Student: The target is an Mth938-like domain-containing protein from Archaeoglobales. Its sequence is: MRVESYSFGRIKINGKVYTNDVVVSQDRVINSSWWRKEGHNVHLEDIHEILNAKPEVVVFGTGSSGLMKVSKAVIDELKQRGIEVIQQPTSQAVQTFNRLVEEGKKVVLAAHLTC

The binder is a nanobody that starts as: EVQLLESGGGEVQPGGSLRLSCAASGFTFSDAILSWYRQAPGKQREWVSTIFFDGETLYAESVKGRFTISRDNAKNTLYLQMSSLRAEDTAVYYCAAVTLEYLYLGYGHHSRPQYWGQGTLVTVKP

Predicted starting complex, target first:
Amino acid sequence: MRVESYSFGRIKINGKVYTNDVVVSQDRVINSSWWRKEGHNVHLEDIHEILNAKPEVVVFGTGSSGLMKVSKAVIDELKQRGIEVIQQPTSQAVQTFNRLVEEGKKVVLAAHLTC
Amino acid sequence: EVQLLESGGGEVQPGGSLRLSCAASGFTFSDAILSWYRQAPGKQREWVSTIFFDGETLYAESVKGRFTISRDNAKNTLYLQMSSLRAEDTAVYYCAAVTLEYLYLGYGHHSRPQYWGQGTLVTVKP
């Protein structure tokens, strides 16, 4: 998988444009409509698909303005499972994801596409 | 008070063209993501096209190459130029908007509009 471009509200992955938040691994789009009850907060109930993918690294794209917050409970759960957590504005997060995929890592990008 | 007022609908022969307009007021138009939707009789409302505030456009596959979305921020007006019309394009067409402020508050998504117009009917005769 390769993120080809990102701009406010849209992300292009392997030739396809997505307009909802996404969860994507090194080999597939896991969720093309990643919804959270609190749009700018990531809670434990929001990350089941991420946990099931068993990645080495999770990269959270926090939006173009970085408004999505990842709760301490989520960070602690991922660390307890030995998963590295990276949080970056989504424009930077997509570059990090592409680099980790090229390095052969098991990586998940969970990307907020708007603010 | 926010308003989205569509116009330009009507009857047209297959292969014909129409231009829809949507006059907007009550919000900062240049900061909005703007869309057209349509609803055919007995069907769910479906997305047609979106134009972002940076001018980038997206189209449903069924209309790509035949419809052109555009915006005029000086006139607070959204347009849909429809060409090569087909019977399956018969629908009520709706203008829709999502403001940047609404997205900043964590509400909604640009694919789930904040404001809707009342619609304009396009009929493509058999």

Where does it sit?

Tutor: On a site made mostly of loops, including target F8, G9, T19, N20, L67 and C115, with R10 on a strand. Numbering is sequential along each chain, not by an antibody scheme. All structures and outcomes here come from comparing computed models, not from measurement.

Student: The first trial changes the binder by D54A and S111Q. What happens?

Tutor: D54 in CDR2 forms a salt bridge with target R10, and S111 in CDR3 hydrogen-bonds to target N20. The variant ranks lower than the start. It cannot be placed reliably, and losing either polar link could be responsible.

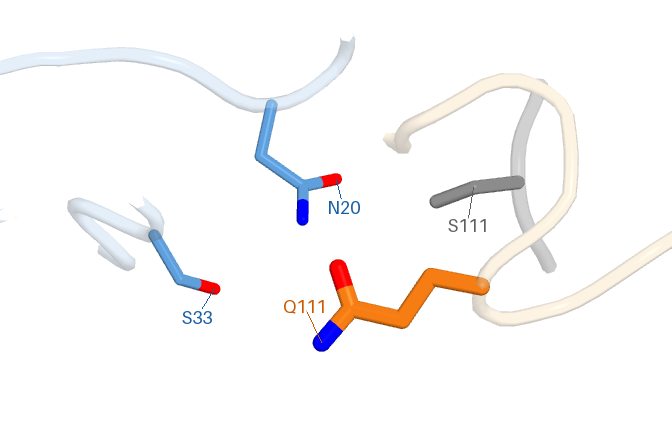
S111Q overlaid on the earlier design's pose near target N20 and S33, with the old side chain gray, the new one orange and target residues blue. Throughout, dashed lines are the polar contacts of just the one model drawn; the text counts only contacts that most of the models share.

Student: What about F52H with Y104I?

Tutor: F52 lies against target G9 and R10, while Y104 contacts target L67 and C115 and hydrogen-bonds to target S65. The modelled interface deteriorates sharply. No dependable arrangement emerges, and the two changes cannot be judged separately.

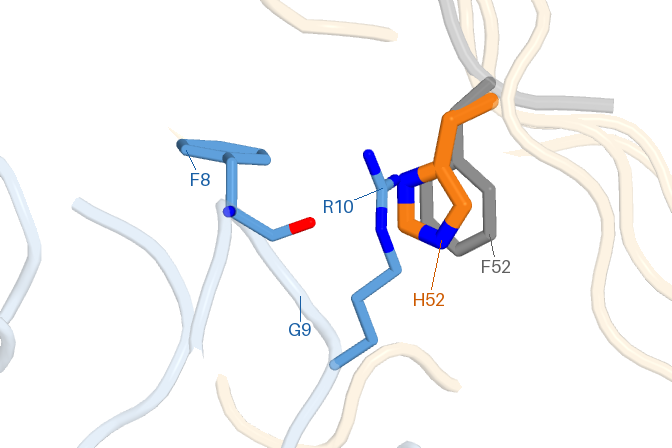
F52H beside target F8, G9 and R10.

Student: And D54G alone?

Tutor: This removes an acid paired with target R10, and it is expected to reduce affinity. The binder's position becomes uncertain. Both replacements of D54 fit a useful salt bridge, though glycine may also loosen the loop.

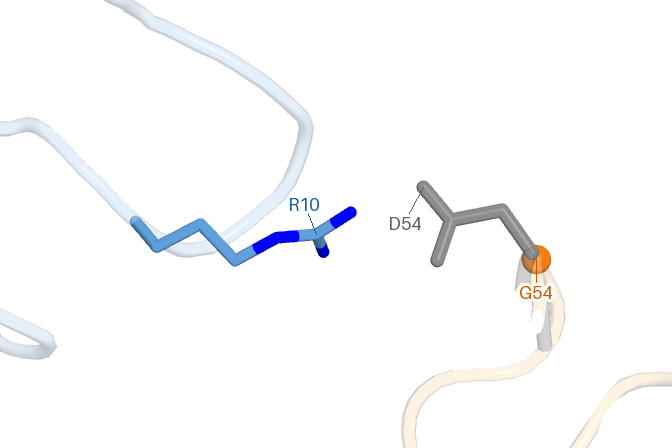
D54G overlaid on the earlier design's pose near target R10.

Student: How do E56Q and G106T fare?

Tutor: E56 rests against target R10 in another salt bridge, and G106 grazes target G39 and H40. The pair ranks far lower. With no trustworthy placement, either lost charge or crowding at the glycine is plausible.

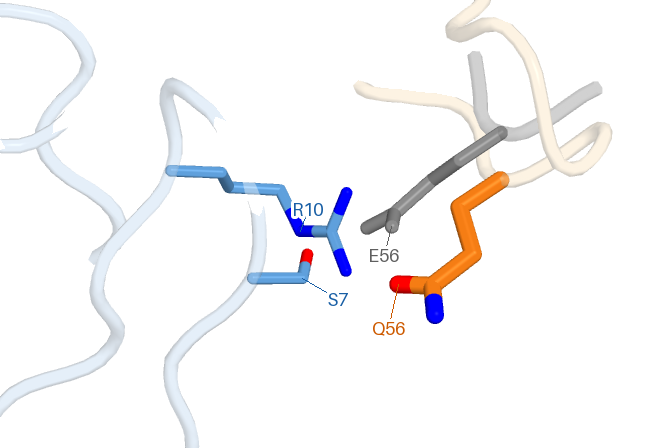
E56Q beside target S7 and R10.

Student: What do H109A and H110P do?

Tutor: H109 hydrogen-bonds to target N20. H110 sits against target G9 and T19, bonding to the latter's backbone. The modelled interface improves greatly, making this the best design so far. A109 only brushes target T19 and N20, while P110 keeps the packing without the hydrogen bond. Binder L103 gains target T114, and R112 bonds to target N20 and the backbone of target S33, although I33 leaves target F8. Proline may stiffen CDR3 in a suitable shape, but the credit belongs to the pair.

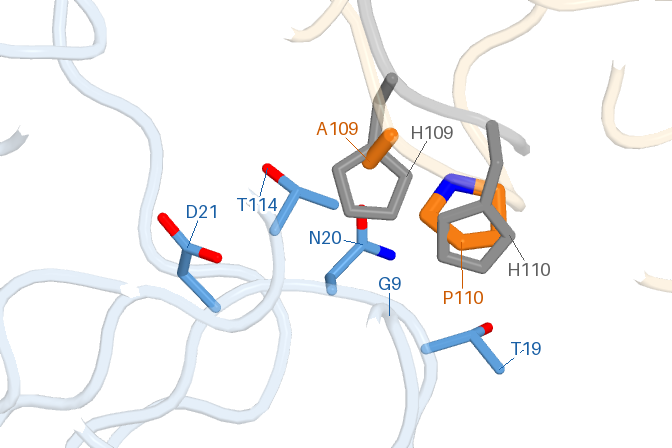
H110P and H109A among target G9, T19, N20, D21 and T114.

Student: Building on that, what about E56G and Y104R?

Tutor: E56 still pairs with target R10. Y104 touches target L67 and C115, and its backbone bonds to target H40. This ranks higher, so both changes carry forward. R104 keeps the contacts with target H40 and C115, while G56 hardly reaches target R10. Binder I33 regains target F8, and R112 loses target S33 and W35. These contacts don't explain the gain, but the salt bridge from position 56 appears dispensable here.

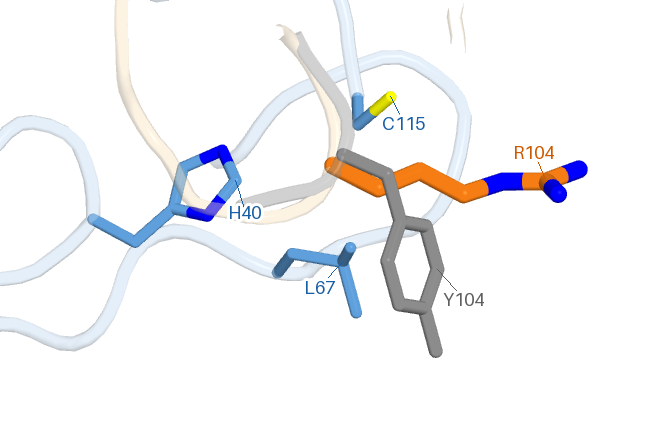
Y104R beside target H40, L67 and C115.

Student: And G56E with R112H?

Tutor: G56 skims target R10, and R112 hydrogen-bonds to target N20. The result ranks below the best design so far. E56 restores its salt bridge, but H112 makes no lasting contact, perhaps because histidine lacks arginine's reach.

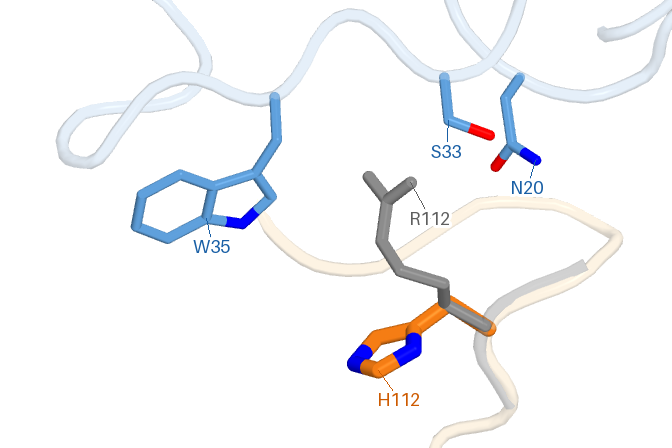
R112H near target N20, S33 and W35.

Student: What follows from S111F?

Tutor: S111 hydrogen-bonds to target N20, and this change is expected to reduce affinity greatly. F111 leans on target T19 instead, P110 shifts from target T19 to T114, and L103 loses target T114. The ring cannot replace the hydroxyl's bond and probably displaces its neighbours.

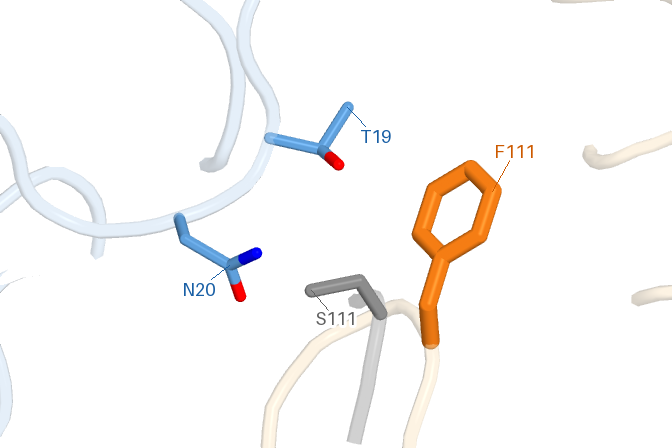
S111F beside target T19 and N20.

Student: How about F52I and L103F?

Tutor: F52 covers target G9 and R10, and L103 nestles against target F8 and T114. The variant ranks far lower. It has no reliable placement although both positions stay hydrophobic, suggesting that shape matters at one or both.

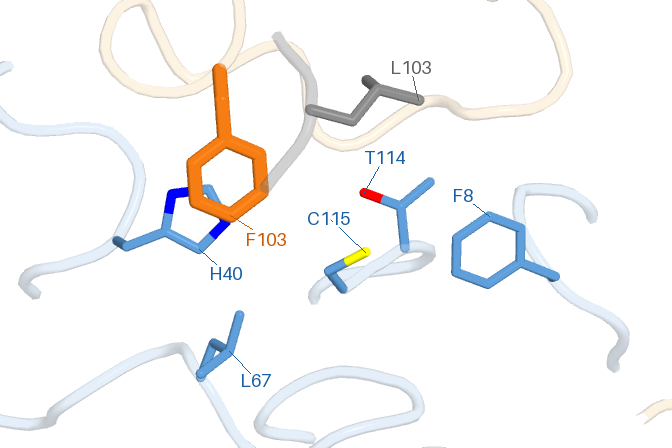
L103F among target F8, H40, L67, T114 and C115.

Student: And F52D by itself?

Tutor: The ring over target G9 and R10 gives way to a small acid, and the modelled interface deteriorates severely. No clear binding arrangement remains. A possible charge pair with the arginine apparently cannot replace a broad, flat surface.

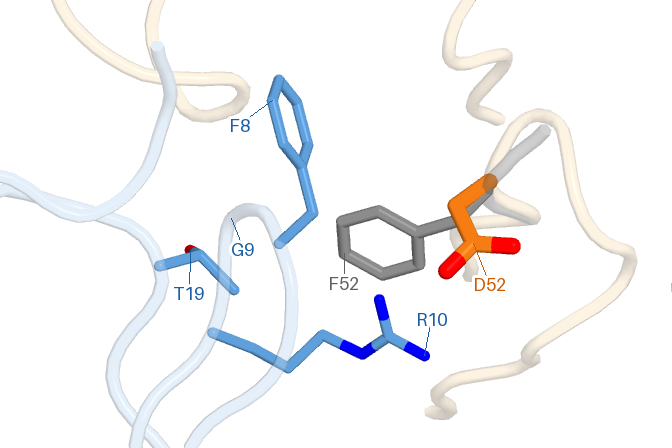
F52D overlaid on the earlier design's pose near target F8, G9, R10 and T19.

Student: What happens with A109D and P110L?

Tutor: A109 lightly touches target T19 and N20, and P110 rests on target G9 and T19. This ranks lower. D109 just brushes target N20, and L110 keeps only target G9. S111 loses its bond to target N20 and L103 loses target T114, so CDR3 may have shifted.

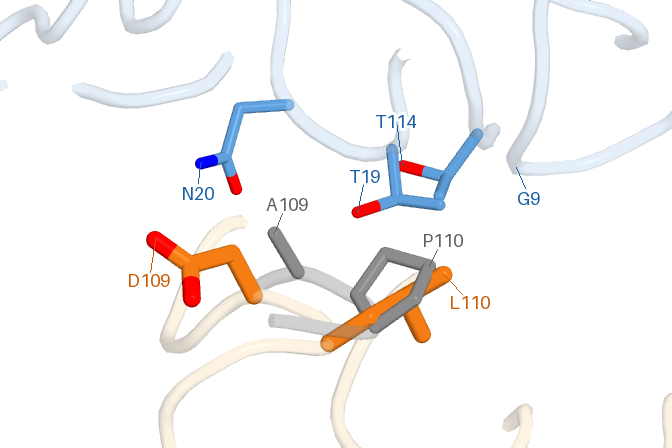
P110L and A109D near target G9, T19, N20 and T114.

Student: What about F53S?

Tutor: F53 lies against target F8. The change is expected to enhance affinity and joins the best design so far. S53 makes no steady contact with the target, so the contacts leave the gain unexplained, though the ring seems unnecessary.

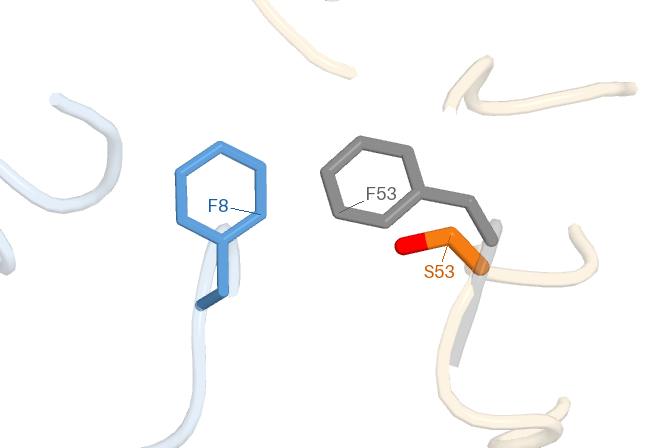
F53S near target F8.

Student: From there, how do F52H and L100Y fare?

Tutor: F52 sits on target G9 and R10, while L100 scarcely meets target F8 and C115. The pair ranks far lower. Yet H52 keeps both contacts and hydrogen-bonds to target R10, and Y100 settles against target F8 and C115. P110 gains target T114, while I33 loses target F8. The added contacts may not repay the cost of burying more polar groups.

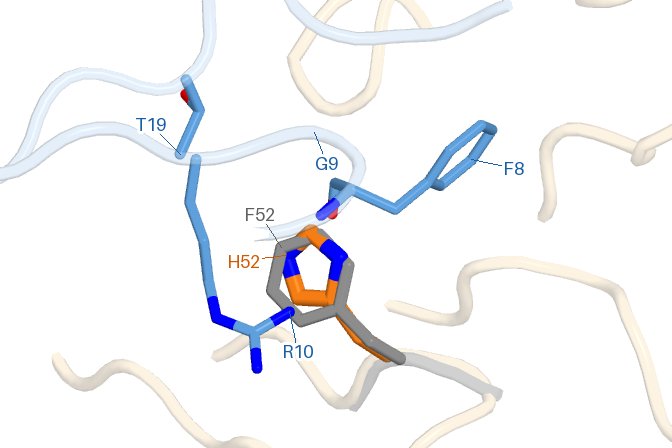
F52H beside target F8, G9, R10 and T19.

Student: And F52N?

Tutor: A neutral amide replaces the ring against target G9 and R10, and predicted affinity falls steeply. The binder cannot be positioned with confidence. Since aspartate fares similarly, the missing ring is a likelier cause than charge.

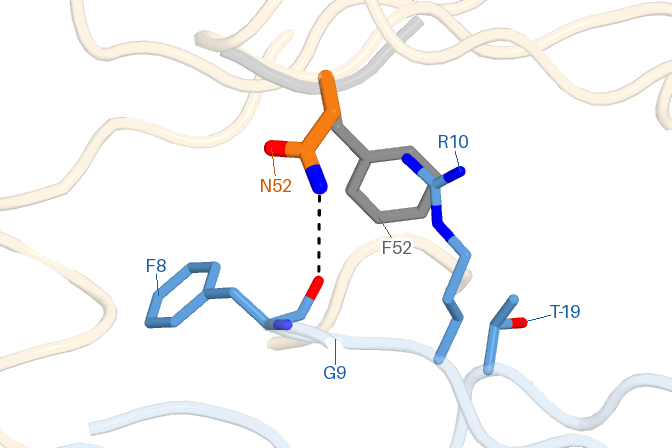
F52N beside target F8, G9, R10 and T19.

Student: What do G106T and P110L do together?

Tutor: G106 grazes target G39 and H40, and P110 contacts target G9 and T19. The modelled interface deteriorates greatly. T106 skims only target H40, and L110 retains only target G9. Binder Y107 gains target D21, W35 and G39, but S111 loses target N20. Both trials containing P110L break that bond, hinting that proline helps position the serine.

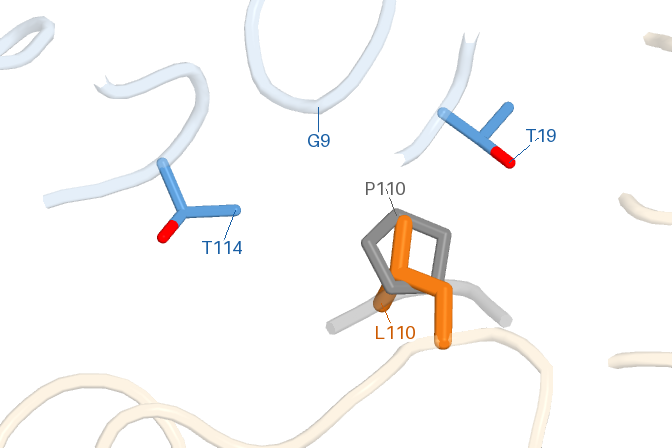
P110L beside target G9, T19 and T114.

Student: Which design is best overall?

Tutor: The one carrying F53S, E56G, Y104R, H109A and H110P, which ranks far higher than the start and has a confidently predicted interface. Its sequence is: EVQLLESGGGEVQPGGSLRLSCAASGFTFSDAILSWYRQAPGKQREWVSTIFSDGGTLYAESVKGRFTISRDNAKNTLYLQMSSLRAEDTAVYYCAAVTLEYLRLGYGAPSRPQYWGQGTLVTVKP

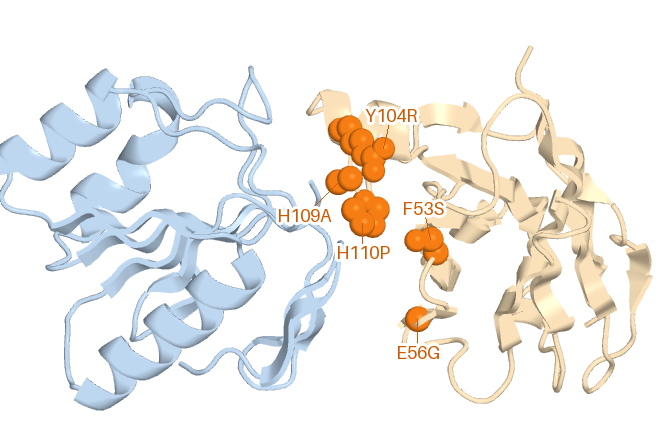
The final complex, with the target pale blue, the binder pale orange and side chains that differ from the start as orange spheres.

Student: So what does this target want from a binder?

Tutor: In CDR2, the predictions favor phenylalanine at 52 over target G9 and R10, and aspartate at 54 to pair with that arginine. In CDR3, they favor a small hydrogen-bonding residue, S111, facing target N20. Single changes support each of these, as well as serine over phenylalanine at 53.

Paired changes give weaker support to A109 with P110 by target T19, L103 against target F8 and T114, and R112 reaching target N20. The same holds for G56 with R104, which in the final model lies against target L67 and C115 and bonds through its backbone to target H40. Binder I33 and L58 add untested hydrophobic contacts with target F8 and V17, respectively.

The predictions argue against small polar residues at 52, a bulky ring at 111 and removing the acid at 54. Less certainly, they disfavor replacing G106 or P110. A variant can gain a salt bridge or hydrogen bond and still rank lower, so judge each new contact alongside what it displaces.